Side-chain swaps in an antibody Fv designed against TraM

The target is the transcriptional repressor TraM from Brucella intermedia.

Target sequence: MGREDLESLAVDALVEHRKLAAKAEALFGDLPEEQRNGSSPGGPAYLGYVKAMIAMHAQMTALSSLLGVLGYVPAVPEP

Starting Fv, with heavy (HC) and light (LC) chains each numbered sequentially: VH: EVQLVQSGAELKKPGESLKISCKASGYNFTGEFMVWVRQMPGEGLEWMGSIFPILSFTRYSLSFEGRVTFSVDKSTTTAYLQWSSLKVSDSAIYYCARHVLRPGGDSYLDPWGQGTLVTVSS VL: DIVMTQSPSSLSASVGDRVTITCRASQSIGGYLNWYQQKPGKAPKVLIYAARSLESGIPSRFSGSGSGSHFTLTISSLQPEDFATYYCQETFLIFLLTFGQGTKVEIK

Co-folded model of the target and the binder:
Amino acid sequence: MGREDLESLAVDALVEHRKLAAKAEALFGDLPEEQRNGSSPGGPAYLGYVKAMIAMHAQMTALSSLLGVLGYVPAVPEP
Amino acid sequence: EVQLVQSGAELKKPGESLKISCKASGYNFTGEFMVWVRQMPGEGLEWMGSIFPILSFTRYSLSFEGRVTFSVDKSTTTAYLQWSSLKVSDSAIYYCARHVLRPGGDSYLDPWGQGTLVTVSS
Amino acid sequence: DIVMTQSPSSLSASVGDRVTITCRASQSIGGYLNWYQQKPGKAPKVLIYAARSLESGIPSRFSGSGSGSHFTLTISSLQPEDFATYYCQETFLIFLLTFGQGTKVEIK
Repeated sequence: MGREDLESLAVDALVEHRKLAAKAEALFGDLPEEQRNGSSPGGPAYLGYVKAMIAMHAQMTALSSLLGVLGYVPAVPEP
Repeated sequence: EVQLVQSGAELKKPGESLKISCKASGYNFTGEFMVWVRQMPGEGLEWMGSIFPILSFTRYSLSFEGRVTFSVDKSTTTAYLQWSSLKVSDSAIYYCARHVLRPGGDSYLDPWGQGTLVTVSS
Repeated sequence: DIVMTQSPSSLSASVGDRVTITCRASQSIGGYLNWYQQKPGKAPKVLIYAARSLESGIPSRFSGSGSGSHFTLTISSLQPEDFATYYCQETFLIFLLTFGQGTKVEIK
């Protein structure tokens, strides 16, 4: 795989990283206070947050591998 | 009230192992990232890595991967930073911090522990 | 890697002065930038998150501005308790949190 194609994969992965992070952060912010502070963890909303955190973490592993192969963090186009 | 209380200062020799602690209270310990930060004498802040306690998911910065181990004890809401073999260059202050996530993709470190001074000298 | 460069590295100022510290990222990080204050012998404390949002309990003389790759922290009227070292931090990559090298603010 050429460097240009590898860089394109890494850029797409960087964009996906921010999307997954934003989703996890939004789900955390929408939790009831008692779930955010840990006094009553669990239930469907809390599970949804944990699933989003797992997805983000799994994607971060793939991103880290791509950046390791590429050897640098490429610039991400501005929105 | 959210608090992170770290274990006391350590004086060690090269080659010794060390495990320092960060006791968390007042927030959802298992549901938020814990971050470790190094500050060498007279220098700035360096992110060492993060741990997500629910499944002990860890991320290490490249500078620290293979050098340290993060772990947690969920029953005592305590995070640990561990070396198997200390070097003189490990002499520094080590902080733990809660990684706060906010809606809209923002995040920051708050609060920080008070720091643990580790001195490694022969 | 995203490199965060602060300027100046240090400055001397008098109480009442307006102080401006800059932070430049090696690539665009949007608004994913925080500012921390660290006093000698103390842990850092967050001042500003998301480039311009003031954390609860932080005096209004602190303000942040910028987006993309150029950011500023401004102290409108320096107070005796503001003599400290200030750090910017990018949070664009949640698993790679890069700090600037710091700006030490000293009393003149």

All structures and effects on binding described here come from computation, not experiment.

Per the model, HC p.Thr58Ser + p.Leu101Ile probably lowers affinity for TraM. In CDR-H3, HC Leu101 rests against target Glu25 and Met53, whereas isoleucine, which branches nearer the backbone, keeps only Glu25. HC position 58 grazes target His57 with either side chain, and HC Arg59 loses its hydrogen bond to that residue's backbone. The starting design remains the template.

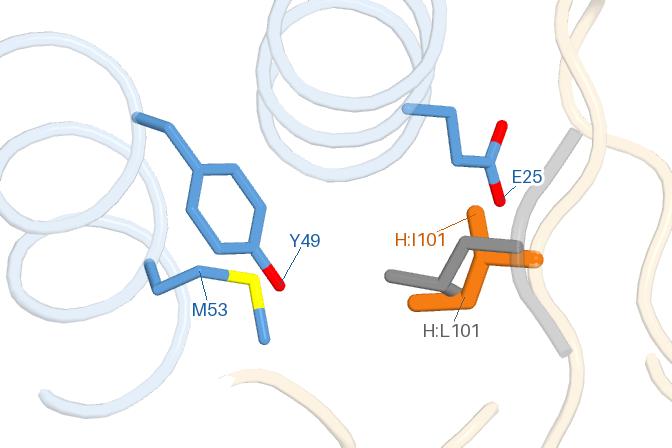
HC p.Leu101Ile near target Glu25, Tyr49 and Met53, with the old side chain gray, the new one orange and target residues blue. Each close-up shows one of several predicted models, with close polar atoms joined by dashes; the text goes by what most predictions agree on, which may be fewer bonds.

Binding is next assessed for HC p.Gly104Leu + p.Gly105Asp; this mutant is predicted to bind less strongly than the template. The backbone hydrogen bonds from HC Gly105 to target Arg18 and Glu25 disappear, and HC Leu104 adds only a glancing contact. CDR-H3 may need glycine's flexibility here, and aspartate may be repelled by target Glu25.

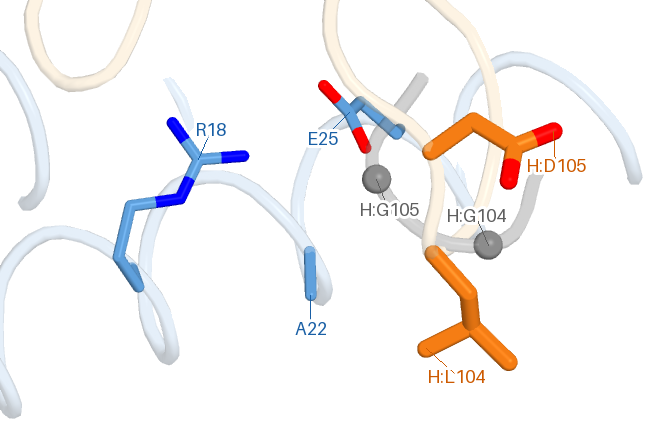
HC p.Gly104Leu + p.Gly105Asp near target Arg18, Ala22 and Glu25.

The HC p.Asp106Lys mutant is expected to show stronger binding than the template. HC Asp106 makes a backbone hydrogen bond to target Glu25, while lysine has no stable contact. Nearby, HC Arg102 settles against target Phe28 and HC Pro103 against Glu25, although HC Gly105 and Leu101 lose their hold on that glutamate. Removing a negative charge near an acidic residue plausibly explains the gain. This mutant becomes the template.

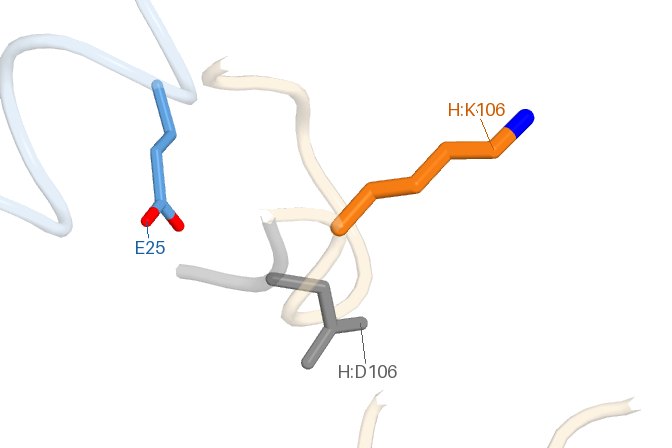
HC p.Asp106Lys beside target Glu25.

According to the model, LC p.Leu93Thr + p.Ile94Gln probably reduces affinity. In CDR-L3, LC Leu93 lies against target Val73, and LC Ile94 against His17, Met56 and Met60. Threonine makes only faint contacts, and glutamine gives up the methionines and the backbone hydrogen bond to target His17. Polar side chains appear ill suited to this largely nonpolar surface.

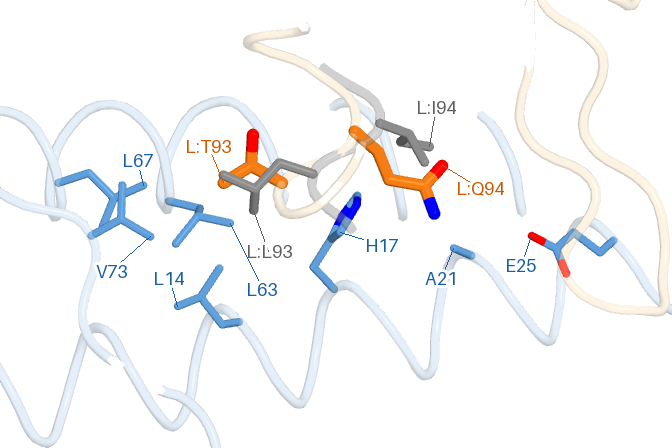
LC p.Leu93Thr + p.Ile94Gln near target Leu14, His17 and Val73.

For LC p.Phe92Trp + p.Phe95Leu, predicted binding is about as strong as the template's. LC Trp92 preserves the phenylalanine's contacts with target Leu14, Arg18 and Val76 and adds packing against His17. LC Leu95 keeps target Met60 and Leu63 but loses His17 and Ser64. The swaps may offset each other or both be harmless, and neither is retained.

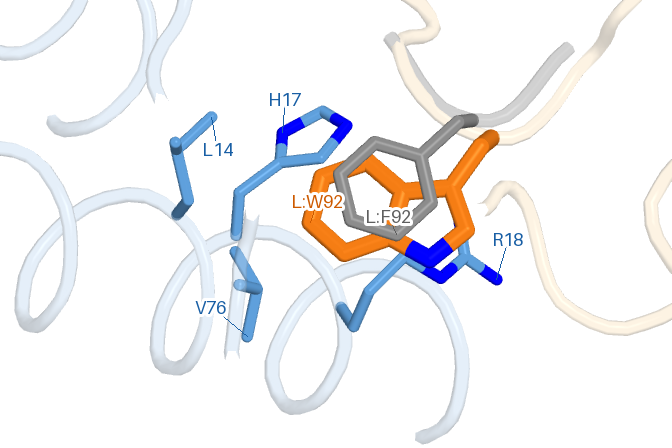
LC p.Phe92Trp among target Leu14, His17, Arg18 and Val76.

The HC p.Ile54Thr + p.Ser107Met mutant is expected to bind more weakly than the template. In CDR-H2, HC Ile54 sits against target Val50, which the smaller, more polar threonine hardly reaches. HC Met107 only skims target Ala21 and Glu25, and HC Phe33 loses target Met56. Reduced hydrophobic packing is a likely cause.

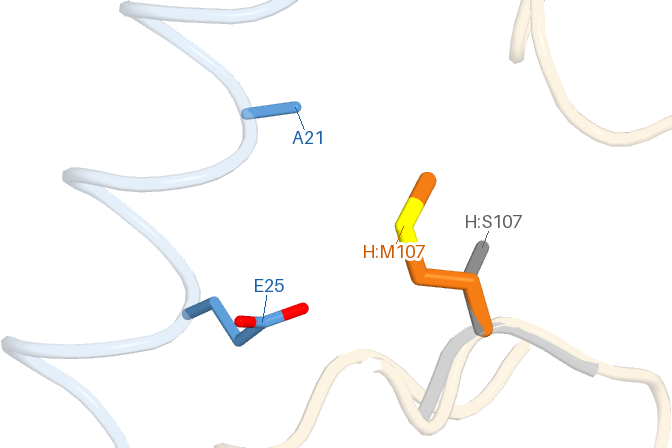
HC p.Ser107Met near target Ala21 and Glu25.

Per the model, LC p.Phe92Arg probably lowers affinity sharply. Arginine loses the packing against target Leu14 and Val76 and the backbone hydrogen bonds to His17 and Arg18, while bringing its positive charge close to that of Arg18. Since tryptophan is tolerated in its pairing, the site seems to favor a large, uncharged ring.

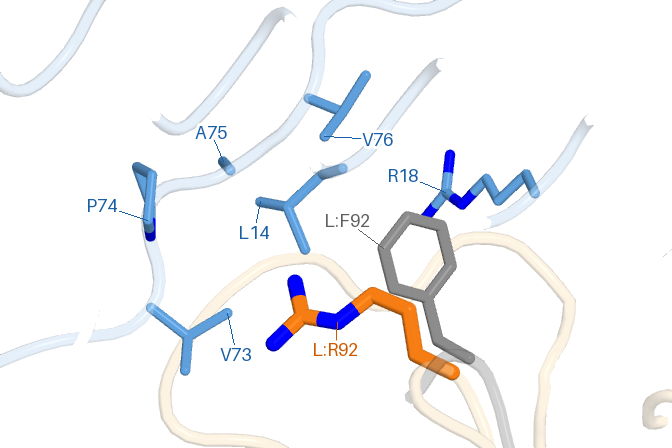
LC p.Phe92Arg near target Leu14, Arg18 and Val76.

When LC p.Ser28Leu + p.Ile94Phe is assessed, the mutant is predicted to bind less strongly than the template. LC Phe94 reproduces the isoleucine's contacts, but leucine in CDR-L1 cannot replace the hydrogen bond from LC Ser28 to target Glu78. The LC Phe92 backbone also releases target His17. The missing polar contacts may explain the decline, though the swaps are not separated.

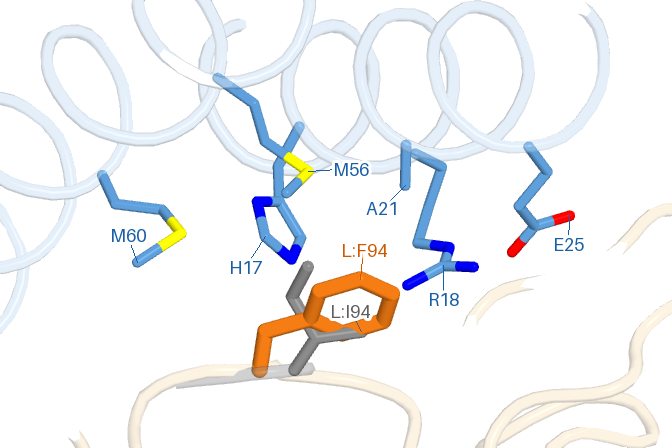
LC p.Ile94Phe near target His17, Met56 and Met60.

The HC p.Leu101Met + LC p.Tyr32Pro mutant is expected to show weaker binding than the template. HC Met101 trades target Met53 for Glu25 and Met56. LC Tyr32 lies against target Arg18 and hydrogen-bonds to it, whereas proline does neither. Neighboring LC Gln27 and Ser28 lose hydrogen bonds to target Pro74 and Glu78, suggesting that proline disturbs CDR-L1.

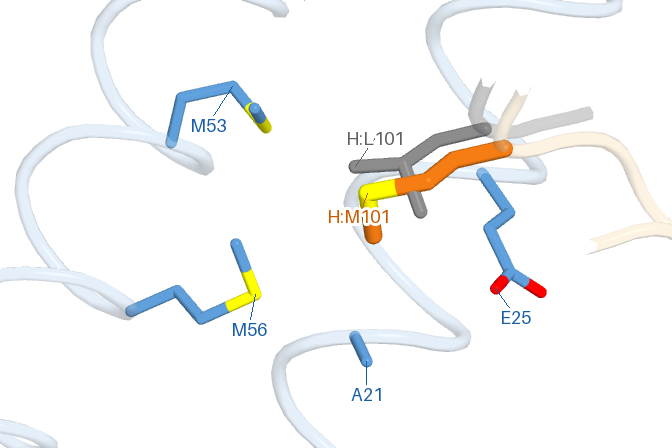
HC p.Leu101Met near target Glu25, Met53 and Met56.

The model suggests that HC p.Leu55Ile + LC p.Ile94His lowers affinity. HC Ile55 makes little of the leucine's contact with target Ile54, and HC Phe57 also slips off that residue. LC His94, like glutamine before it, loses target Met56, Met60 and the backbone hydrogen bond to His17. Both swaps thin the nonpolar packing, so either could be responsible.

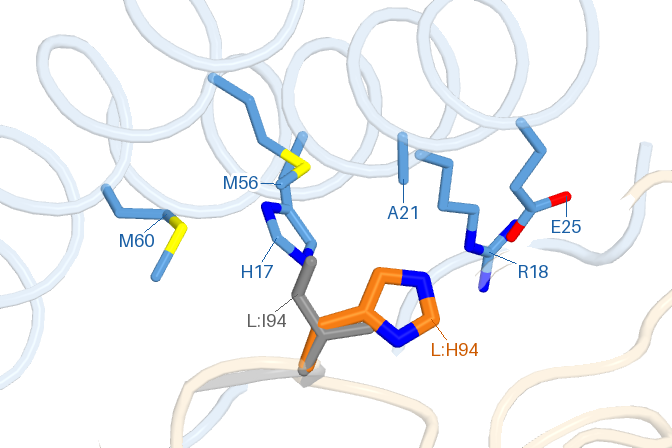
LC p.Ile94His near target His17, Met56 and Met60.

For HC p.Tyr27Arg + LC p.Leu93Thr, computed binding is far weaker than the template's. HC position 27, in CDR-H1, only brushes target Asn37 before and after, but adjacent HC Asn28 loses its contacts with target Gln35, Gly38 and Tyr46. LC Thr93 exchanges target Val73 for His17. The tyrosine may support the shape of CDR-H1, although the LC swap could contribute to the drop.

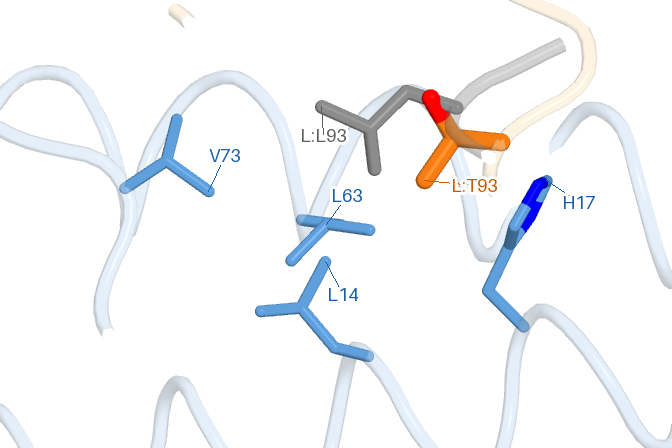
LC p.Leu93Thr near target Leu14, His17 and Val73.

The LC p.Leu96Ser mutant is expected to bind on par with the template. Neither side chain engages TraM consistently, which probably explains why this CDR-L3 position tolerates a small polar residue. The swap is not kept.

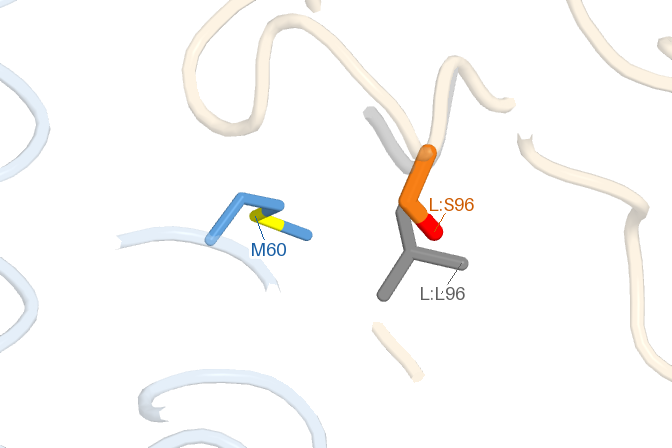
LC p.Leu96Ser with target Met60.

Per the model, HC p.Ile54Leu + p.Leu101Met probably boosts affinity. HC Leu54 maintains the contact with target Val50, while the flexible HC Met101 leaves target Met53 to reach Ala21, Glu25 and Met56. HC Arg59 shifts a hydrogen bond from the target His57 backbone to Ser64. Methionine's broader reach may help, which would implicate the proline in its earlier pairing, but neither swap is tested alone. Both enter the template.

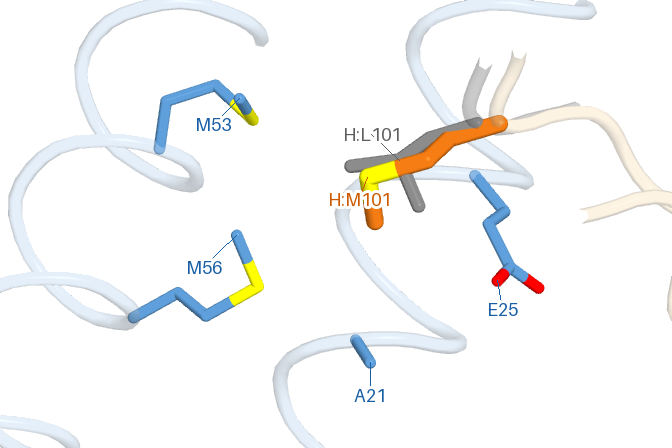
HC p.Leu101Met among target Ala21, Glu25, Met53 and Met56.

Binding is then assessed for HC p.Arg102Thr + LC p.Leu93Ala; the mutant is predicted to bind far less strongly than the template. The swaps shorten the side chains that meet target Phe28 and Val73, respectively. The model finds no reliable placement for this mutant, so its contacts cannot be read and the cause remains uncertain.

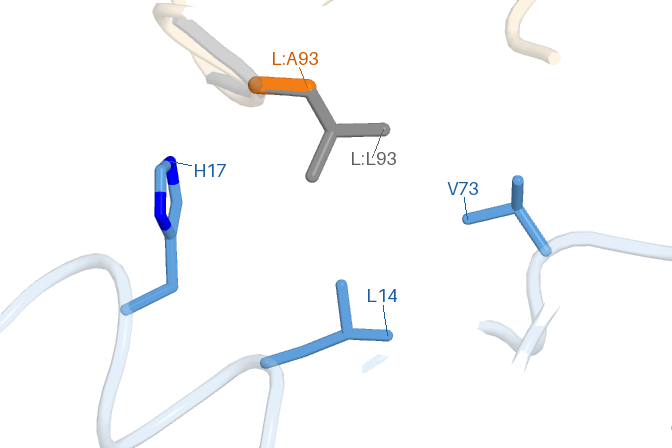
LC p.Leu93Ala, overlaid on the template's pose, near target Leu14, His17 and Val73.

The HC p.Thr58His + p.Arg102Val mutant is predicted to show weaker binding than the template. HC His58 stays marginal to target His57, and HC Val102 still meets target Phe28, so the contacts do not explain the result. Loss of positive charge near target Glu25 is one possibility, shared with the threonine swap at HC position 102.

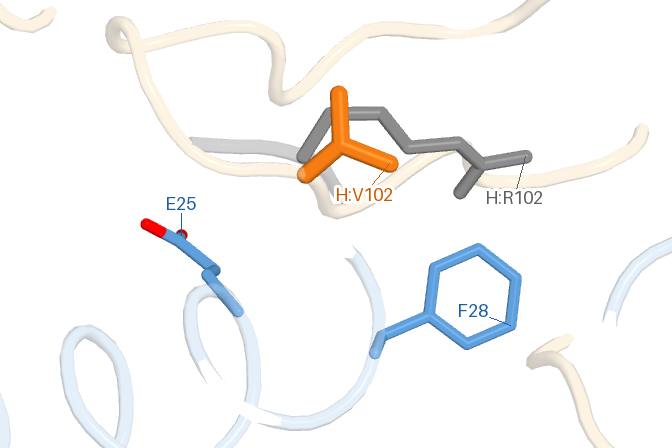
HC p.Arg102Val near target Glu25 and Phe28.

In the model, HC p.Phe52Thr + LC p.Phe95Leu probably lowers affinity. HC Thr52 gains a hydrogen bond and packing with target His57 but abandons the phenylalanine's contact with Met53. LC Leu95 again loses target His17 and Ser64. Its neutral result in the earlier pairing points toward the HC swap, unless LC Trp92 compensates in that mutant.

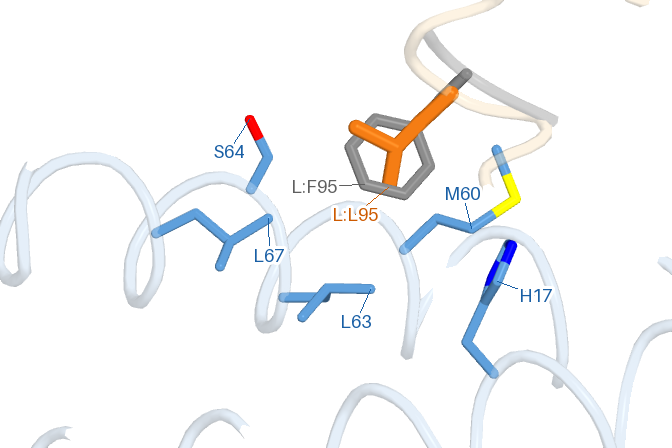
LC p.Phe95Leu near target His17, Met60, Leu63 and Ser64.

With HC p.Tyr27Phe + LC p.Phe92Arg, the Fv is predicted to bind less strongly than the template. HC Phe27 stays at the edge of the target loop around Gly38, and HC Asn28 gains packing against target Tyr46. LC Arg92 holds target Arg18 but again loses Leu14 and Val76. Given its effect alone, the arginine is the likelier cause.

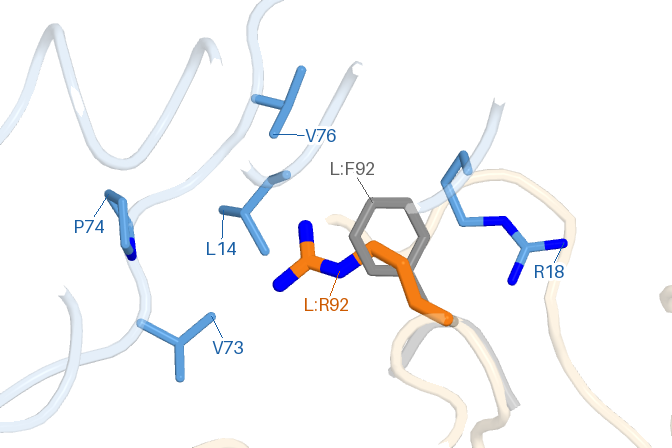
LC p.Phe92Arg near target Leu14, Arg18 and Val76.

The HC p.Gly31Leu + p.Pro103Lys mutant is expected to show stronger binding than the template. HC Leu31 keeps the glycine's backbone hydrogen bond to target Tyr49 and adds packing against Tyr46 and Tyr49, though HC Asn28 loses its hydrogen bond to target Tyr46. HC Lys103 gives up the proline's packing against target Glu25 and Gly29 but brings positive charge near the glutamate. Either swap could supply the gain, and both are kept.

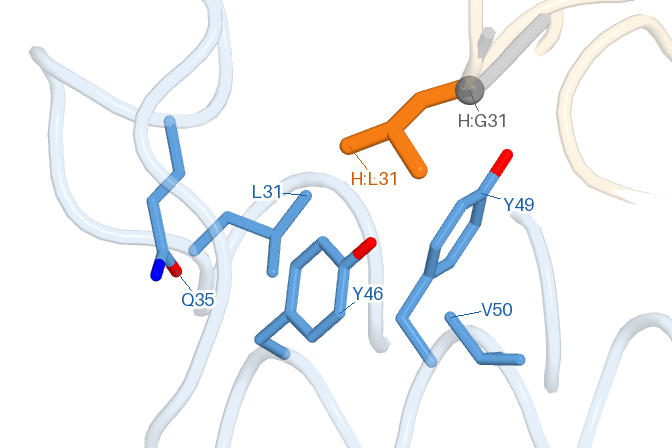
HC p.Gly31Leu near target Tyr46, Tyr49 and Val50.

The best design overall carries HC p.Gly31Leu + p.Ile54Leu + p.Leu101Met + p.Pro103Lys + p.Asp106Lys with an unchanged LC. It has a confidently modelled interface and is predicted to bind far more strongly than the starting Fv.

Its sequence is: VH: EVQLVQSGAELKKPGESLKISCKASGYNFTLEFMVWVRQMPGEGLEWMGSIFPLLSFTRYSLSFEGRVTFSVDKSTTTAYLQWSSLKVSDSAIYYCARHVMRKGGKSYLDPWGQGTLVTVSS VL: DIVMTQSPSSLSASVGDRVTITCRASQSIGGYLNWYQQKPGKAPKVLIYAARSLESGIPSRFSGSGSGSHFTLTISSLQPEDFATYYCQETFLIFLLTFGQGTKVEIK

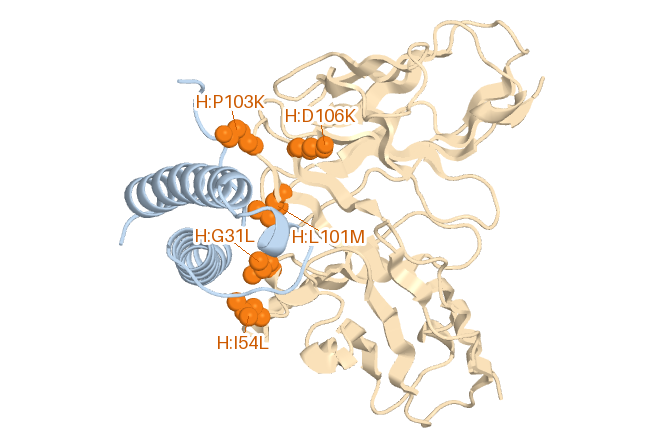
The complete final complex, with TraM pale blue, the Fv pale orange and side chains that differ from the start as orange spheres.

The predictions favor substantial hydrophobic side chains along the TraM helices. HC Leu31 covers target Tyr46 and Tyr49, and HC Phe33, Phe52, Leu54, Leu55, Phe57 and Met101 cover the stretch from target Val50 to His57. The LC favors an aromatic residue at position 92 beside target Arg18, and nonpolar residues at 93 to 95 against target Val73, His17, Met60 and Leu63. Near target Glu25, CDR-H3 appears to benefit from positive charge at HC positions 102, 103 and 106, most clearly at 106. Hydrogen bonds from HC Asn28, HC Arg59, LC Ser28 and the CDR-L3 backbone complete the interface.

The clearest swap to avoid is arginine at LC position 92. On the weaker evidence of paired swaps, the predictions also disfavor small or polar residues at HC 52 and 54 or LC 93 and 94, arginine at HC 27, proline at LC 32, and replacement of the glycines at HC 104 and 105.